A tyrosine on one of the target's helices, flanked by leucine and isoleucine, marked the hydrophobic side of this site on a DUF2971 domain-containing protein from Prevotellaceae. Its partner was a 68-residue minibinder. Every structure and binding outcome described here was computed rather than measured.

Target sequence: MENNFSIPGLFYKYRSLENLERFLSIIIDRKLYGALYSEMNDPMEGYYKYDPKIEKELIKNIVNGKKKTYICSLSRSGNIGLMWTHYANENKGCCLEVEVTSKTWKEVEVEYSEKMPEIGKDTSVEEVLKTKAKMWSYEQETRFLSPEIDGTIKKRPQLTVRIKRILIGCNVDRTKKSYLEKIIKALDSDIEIVKMHKDDLDYGYIY

Starting binder: DVFVLFDADDLDDLDDGDGDKKKKKRKKLAKAFAAYLKDPSPATKAAVRRAFKRAIREGRFGFEDLPQ

Folding the sequences together gives this model.
Amino acid sequence: MENNFSIPGLFYKYRSLENLERFLSIIIDRKLYGALYSEMNDPMEGYYKYDPKIEKELIKNIVNGKKKTYICSLSRSGNIGLMWTHYANENKGCCLEVEVTSKTWKEVEVEYSEKMPEIGKDTSVEEVLKTKAKMWSYEQETRFLSPEIDGTIKKRPQLTVRIKRILIGCNVDRTKKSYLEKIIKALDSDIEIVKMHKDDLDYGYIY
Amino acid sequence: DVFVLFDADDLDDLDDGDGDKKKKKRKKLAKAFAAYLKDPSPATKAAVRRAFKRAIREGRFGFEDLPQ
């Protein structure tokens, strides 16, 4: 169980500990924030070419739907080396293993393709939001899509979860690991804490 | 358009506390956490949870701001 980082029915959220208040708020509130599609472009800038071929009618429909849909991105695995590197501050962060308890967000498995999907007149917002280039398949991503939200919102939509385990990165120093353990247990004693080792990580080597 | 999703938690709306409120909340957190470590019980645990909730709402919170 401790060495299983791909438990069926569970999902994995990689996080930096650089904003500790946000990490702790997830534990306290048992919710993960959603993001608009437009808010997610910057982390990958420079590595993505935009296809300038745009069918204006289709784009208008897709843009409309995307503006109203919040997304929470989770992985199916908690030991993906590149995820620890890119999203958990080079293994100095953590990974939350969660059960999604929301009844209103839609679970959508990401479809990985070698070709840009051909956008036709019947292409849905969901189909655009679930397609990624095959080079990203190592992320093993599942997306939870909020119900469409009309108008101005005061609070960002959040995905309700139950936290099962917190995986602490192998590059977190010993003093911080010990302190995190005490804090997490004080906030929720049911959360199991796992201290990751280098041999637990999948960077593509066979051990 | 196909985009790679990133962590949305960095986009949270955070309260901007003033410096005196931050200090007060952090002192209360330190007392509550010390009491919990000395005597773990449902009451001390609830007090710690409340103290953390209040402290993190006053703004940015790093490891250096935790009670020792």

That tyrosine, Y179, shared a surface with target L20, L24, I183 and L187, covered by the binder's two helices and C-terminal loop. The binder's acidic N-terminal loop ran past target R15 and R22 toward Y87. All edits refer to binder positions.

## Design 1: positions 56 and 60

With I56->T + R60->P, the predicted grip on the target loosened sharply. Binder I56, on helix 2, had rested against target E21, L24 and S25, while R60 in the following loop only grazed the surface. The variant could not be placed reliably. Either added polarity at 56 or a stiffened loop might have been responsible.

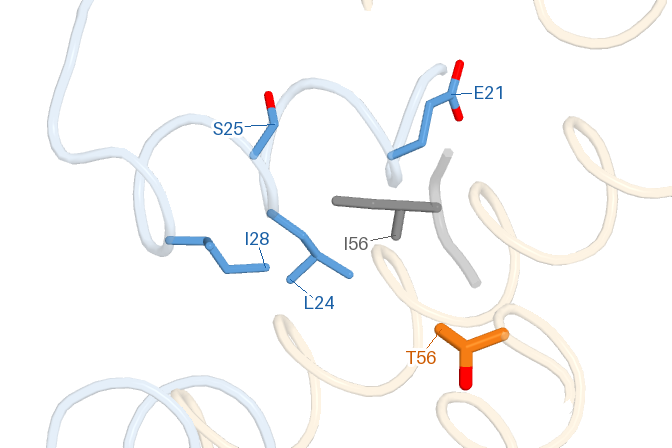
I56->T laid onto the earlier pose, with the old side chain gray, the new one orange and target E21, L24, S25 and I28 blue. In every panel, a dashed line is a polar contact in that particular model; the text goes by what most predictions agree on, which may be fewer bonds.

## Design 2: both terminal loops

F6->W + D13->E + F61->L + P67->M seemed to help predicted binding, and all four were carried forward. Binder F6 had touched only target Y87. The tryptophan also reached target S73, L74, S75, M83, E139 and E141, and its backbone hydrogen-bonded to K13.

Binder E13 hardly engaged, L61 kept target E21 but gave up L20 and L24, and M67 leaned on target Y179 in place of a backbone hydrogen bond. Binder D7 also lost its salt bridge to target R15. The larger indole filling a pocket was the most appealing explanation, although no edit was isolated.

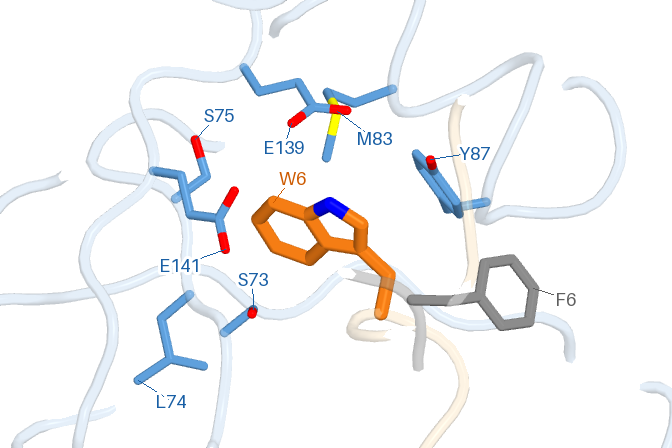
F6->W among target S73, L74, S75, M83, Y87, E139 and E141.

## Design 3: position 3

F3->V was predicted to preserve affinity, and the running best stayed. The phenylalanine in this binder loop had lain against target Y87, whereas valine found no lasting partner, suggesting that the ring contact was worth little.

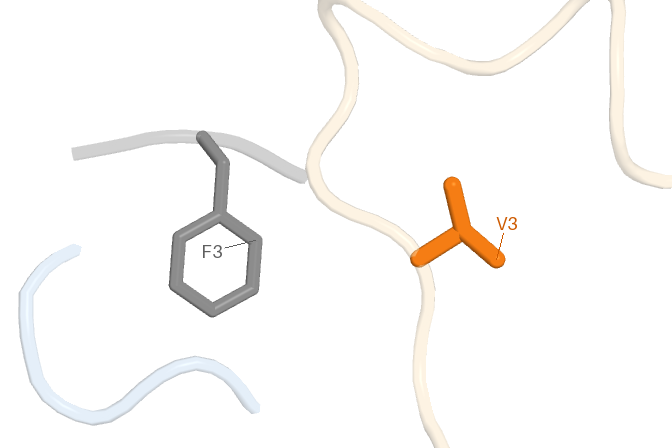
F3->V, with the old binder laid onto the new pose and no target residue near enough to draw.

## Design 4: position 12

D12->R yielded a binder expected to grip more firmly than the running best, and it was kept. This loop position retained its backbone hydrogen bond to target R22 and traded a salt bridge with target R156 for packing against Y33. Binder D10 also gained a backbone hydrogen bond to target R22. These gains apparently outweighed both the lost bridge and the closeness of two positive charges.

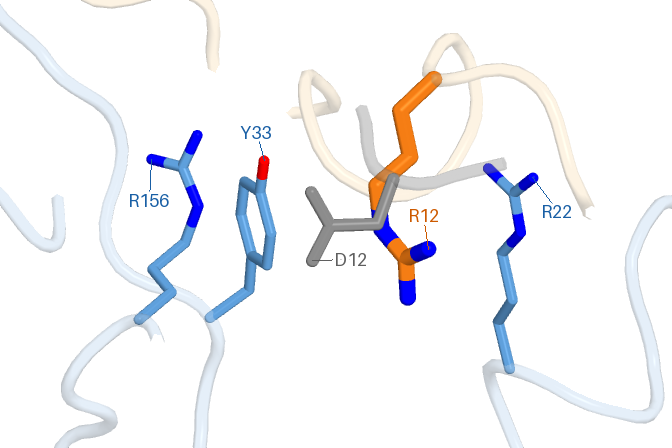
D12->R beside target R22, Y33 and R156.

## Design 5: position 63

F63->E gave a far looser binder in the prediction, with no dependable pose. From the binder's C-terminal loop, the ring had nestled among target L20, K176, Y179 and L180. Glutamate probably could not pay the cost of burying its charge there, even with a lysine nearby.

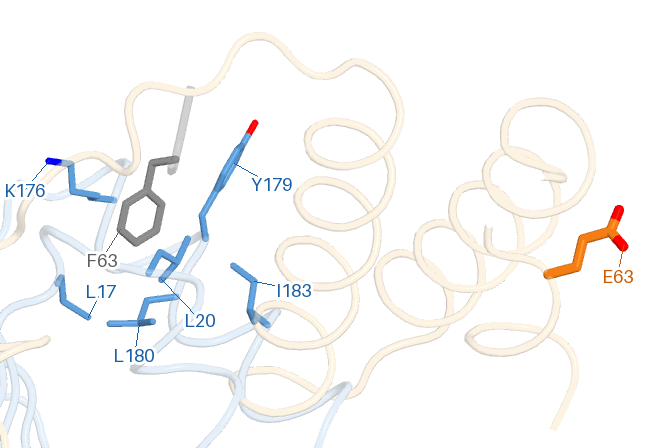
F63->E laid onto the earlier pose, with target L17, L20, K176, Y179, L180 and I183.

## Design 6: position 33

The modelled grip of the F33->N variant weakened greatly, and its placement became uncertain. Binder F33, on helix 1, had covered target Y179, K182 and I183. A small polar amide presumably could not replace that broad nonpolar face.

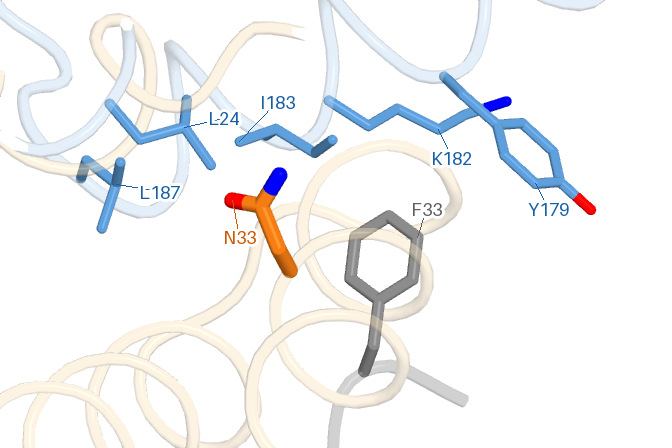
F33->N laid onto the earlier pose, with target L24, Y179, K182, I183 and L187.

## Design 7: position 56

I56->L appeared to hurt predicted binding and was dropped. Isoleucine had touched target E21 and S25, while leucine kept E21 and exchanged S25 for L24. Since the two are equal in size and similarly greasy, the difference pointed to shape, perhaps to branching close to the backbone.

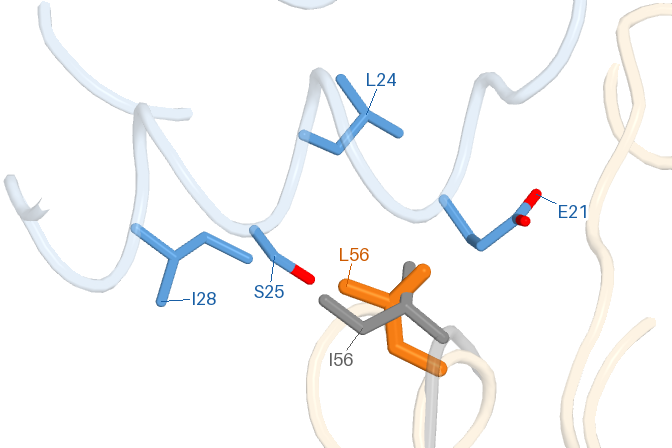
I56->L against target E21, L24, S25 and I28.

## Design 8: positions 11, 60 and 62

L11->I + R60->M + G62->S produced a binder computed to hold far less firmly than the running best. No convincing complex emerged. Binder L11 and G62 had been marginal loop contacts, but R60 had hydrogen-bonded to target N19 and the backbone of E18. Methionine's side chain cannot donate those bonds, and serine may have restricted a turn that glycine allowed, but the effects were not separated.

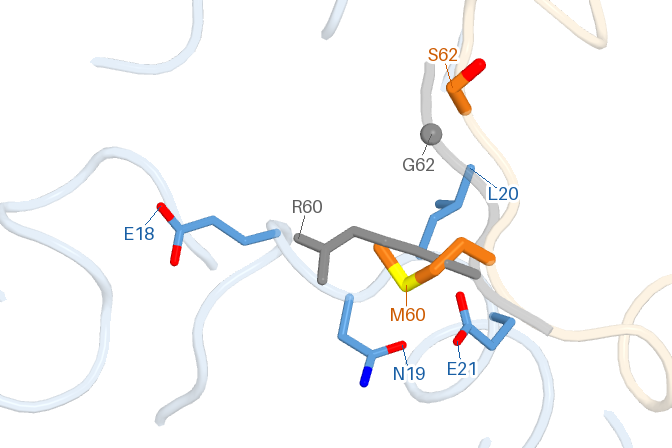
R60->M + G62->S near target E18, N19, L20 and E21.

## Design 9: positions 12 and 37

Applied to the running best, R12->Y + L37->R made a much looser predicted binder without a settled pose. Binder R12 had engaged target R22 and Y33, and L37 on helix 1 had leaned on target K182. An arginine beside that lysine could have been repelled, though the tyrosine may equally have fitted poorly.

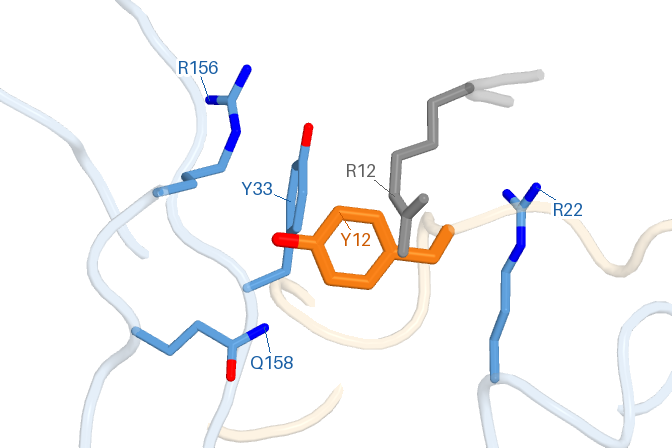
R12->Y laid onto the earlier pose, with target R22, Y33, R156 and Q158.

## Design 10: helix 2 and the following loop

With K45->Q + I56->V + R60->P, the predicted grip tightened, giving a new running best. Binder Q45 stayed against target A186 and replaced a hydrogen bond to S189 with bonds to the backbone of K185 and A186, as suits an amide near the end of a target helix. Binder V56 kept target E21 and touched I28 instead of S25. Binder P60 surrendered the arginine's hydrogen bonds.

Proline was therefore tolerable, at least in this company, which cast suspicion on the threonine of design 1. Valine has nearly the same shape without the hydroxyl. Still, no single edit could claim the gain.

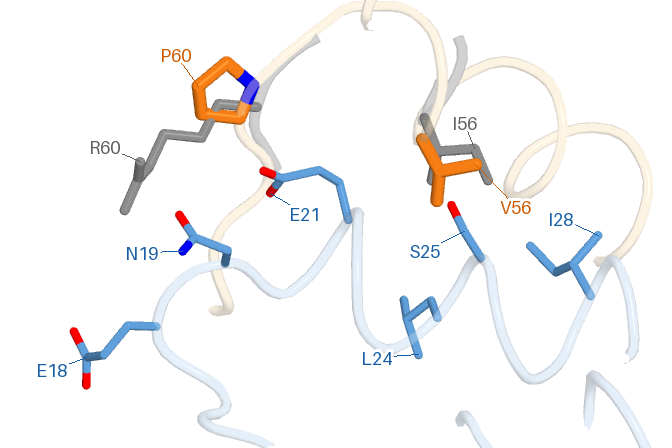
I56->V + R60->P with target E18, N19, E21, L24, S25 and I28.

## Design 11: positions 1, 36, 49 and 61

D1->S + Y36->H + R49->K + L61->R seemed to hurt computed binding badly, leaving no trustworthy pose. Binder D1 had merely brushed target N41. Binder Y36 and L61, however, had rested on target A186 and E21 respectively, and binder R49 had hydrogen-bonded to the target backbone at A186 and L187. Lysine might not reproduce that arginine geometry, but several contacts changed at once.

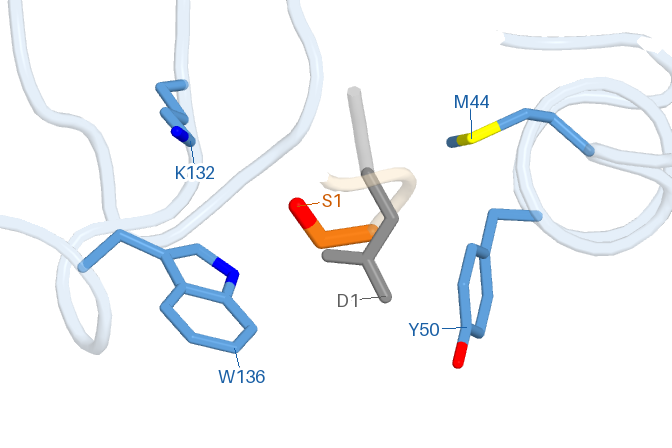
D1->S laid onto the earlier pose, with target M44, Y50, K132 and W136.

## Design 12: positions 5 and 61

L5->W + L61->A was predicted to lower affinity severely. The binder adopted a different pose. Its L5 had sat against target M40 and I71, but W5 occupied the patch around target L20, Y179 and L180, previously home to binder F63. Binder position 61 moved from target E21 to Y33 and R156. The indole may have been too bulky for the leucine's place.

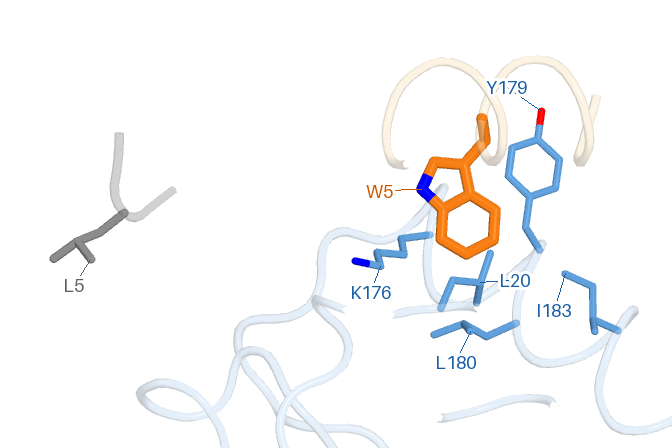
L5->W, with the old binder laid onto the new pose beside target L20, K176, Y179, L180 and I183.

## Design 13: position 3 again

F3->V, on the newer background, gave a binder expected to grip about as firmly as the running best, and it was not kept. Binder F3 had by now settled against target W136. Valine instead made a backbone-to-backbone hydrogen bond with target E39, and binder V2 and V4 picked up contacts, as though the loop simply readjusted.

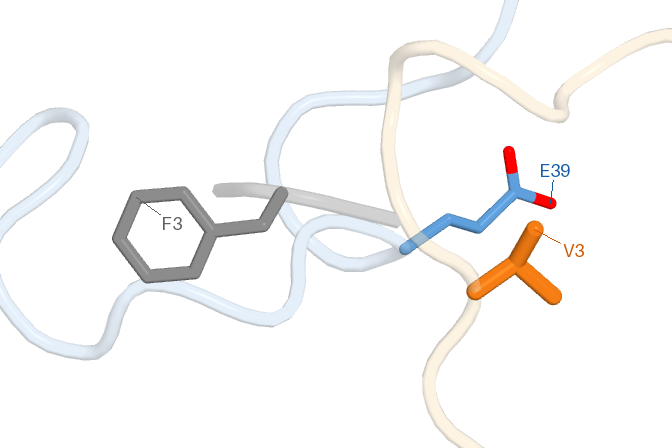
F3->V near target E39, with the old binder laid onto the new pose.

## Design 14: positions 3 and 36

F3->L + Y36->M yielded a looser binder in the model. Binder position 3 lost target W136, while M36 on helix 1 kept target A186 and added L187. Among other shifts, binder F33 came away from target Y179. Given the tolerance of position 3 for valine, disturbed helix packing seemed the likelier cause.

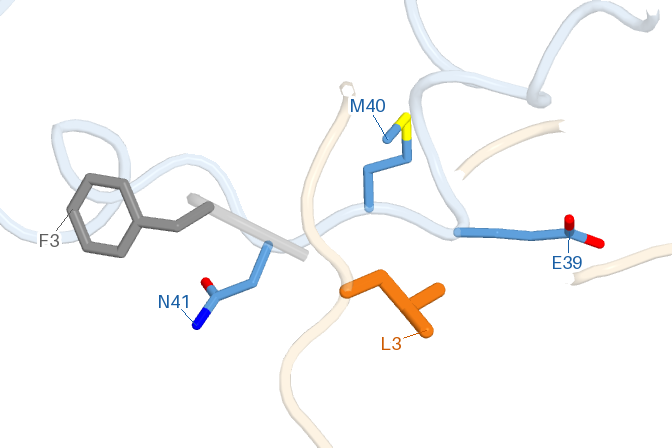
F3->L, with the old binder laid onto the new pose near target E39, M40 and N41.

## Design 15: positions 61 and 63

The computed grip of the L61->D + F63->Y variant slackened drastically, and no reliable arrangement was found. Binder L61 had lain against target E21, where aspartate would bring like charges together. Tyrosine would add a hydroxyl to the largely nonpolar seat of binder F63, between target L20, Y179 and L180. Either could have been costly.

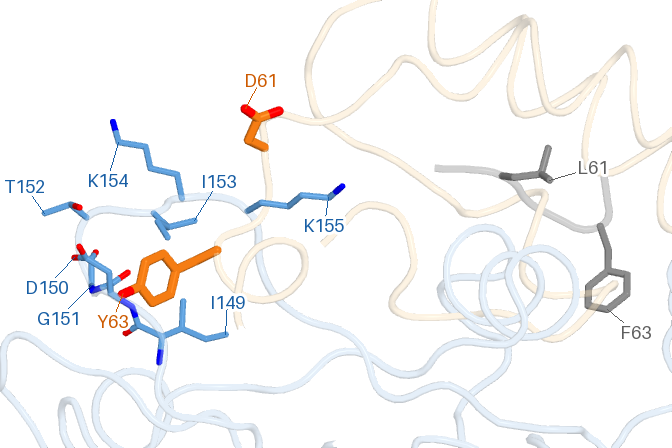
L61->D + F63->Y laid onto the earlier pose, with target residues I149 through K155.

## Design 16: positions 4 and 14

V4->N + L14->Y appeared to improve predicted binding, and both loop edits were retained. Binder position 4 moved from target M40 to Y87. Binder L14 had only skimmed target E21 and R22, whereas Y14 both lay against E21 and hydrogen-bonded to it. Tyrosine suits an exposed glutamate, offering a ring for its stem and a hydroxyl for its carboxylate, but the pair shared the credit.

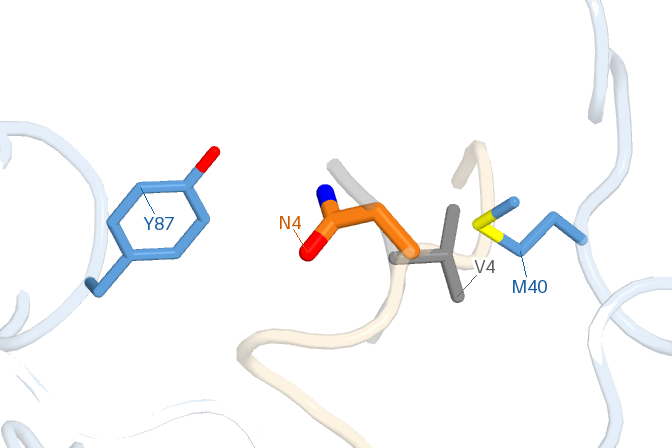
V4->N with target M40 and Y87.

## Design 17: position 2

V2->K came out as affinity-preserving in the prediction and was not adopted. Binder V2 had touched target N41, while lysine only hovered near M40, N41 and P43, consistent with an exposed chain end that contributed little.

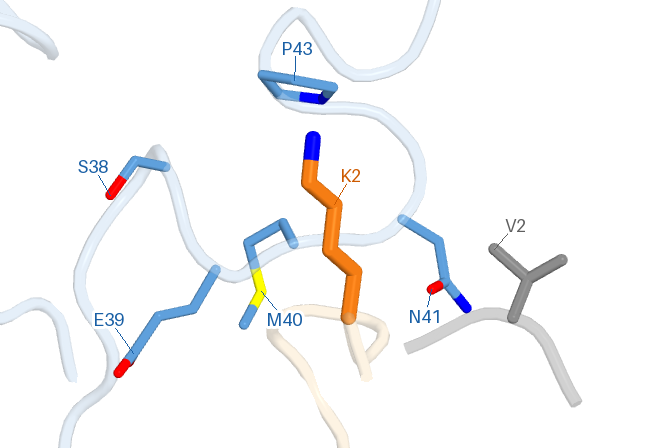
V2->K, with the old binder laid onto the new pose near target S38, E39, M40, N41 and P43.

## What the target wanted

The overall best was design 16, predicted to bind far better than the start, with a confidently modelled interface. It carried V4->N + F6->W + D12->R + D13->E + L14->Y + K45->Q + I56->V + R60->P + F61->L + P67->M.

Final binder: DVFNLWDADDLREYDDGDGDKKKKKRKKLAKAFAAYLKDPSPATQAAVRRAFKRAVREGPLGFEDLMQ

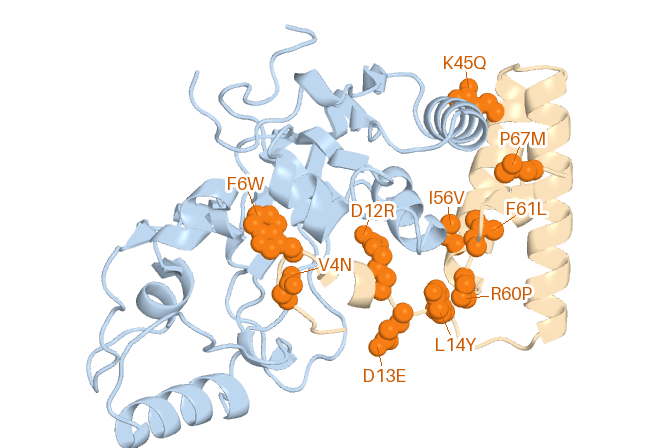
The final complex, with the target pale blue, the binder pale orange and side chains that differ from the start as orange spheres.

The predictions favored phenylalanines at binder 33 and 63, on the hydrophobic surface around target Y179. Binder F52, never edited, covered neighboring target L24, I183 and L187. Binder 56 seemed to prefer a nonpolar, beta-branched side chain, while Q45 and R49 supplied hydrogen bonds to the target backbone at the end of the Y179 helix.

Along the binder's N-terminal loop, the favored designs had leucine at 5 against target M40 and I71, tryptophan at 6 in the pocket by target M83 and Y87, and tyrosine at 14 beside target E21. They also had arginine at 12, which finally lay on target Y33 and formed a salt bridge with D29. That arginine was the only gain isolated by a single edit. Binder positions 2 and 3 looked permissive.

The predictions argued most clearly against polar or charged replacements at binder 33 and 63, and against leucine at 56. More tentatively, since these came in combinations, they discouraged a charge at 37 or 61, threonine at 56 and a bulky ring at 5.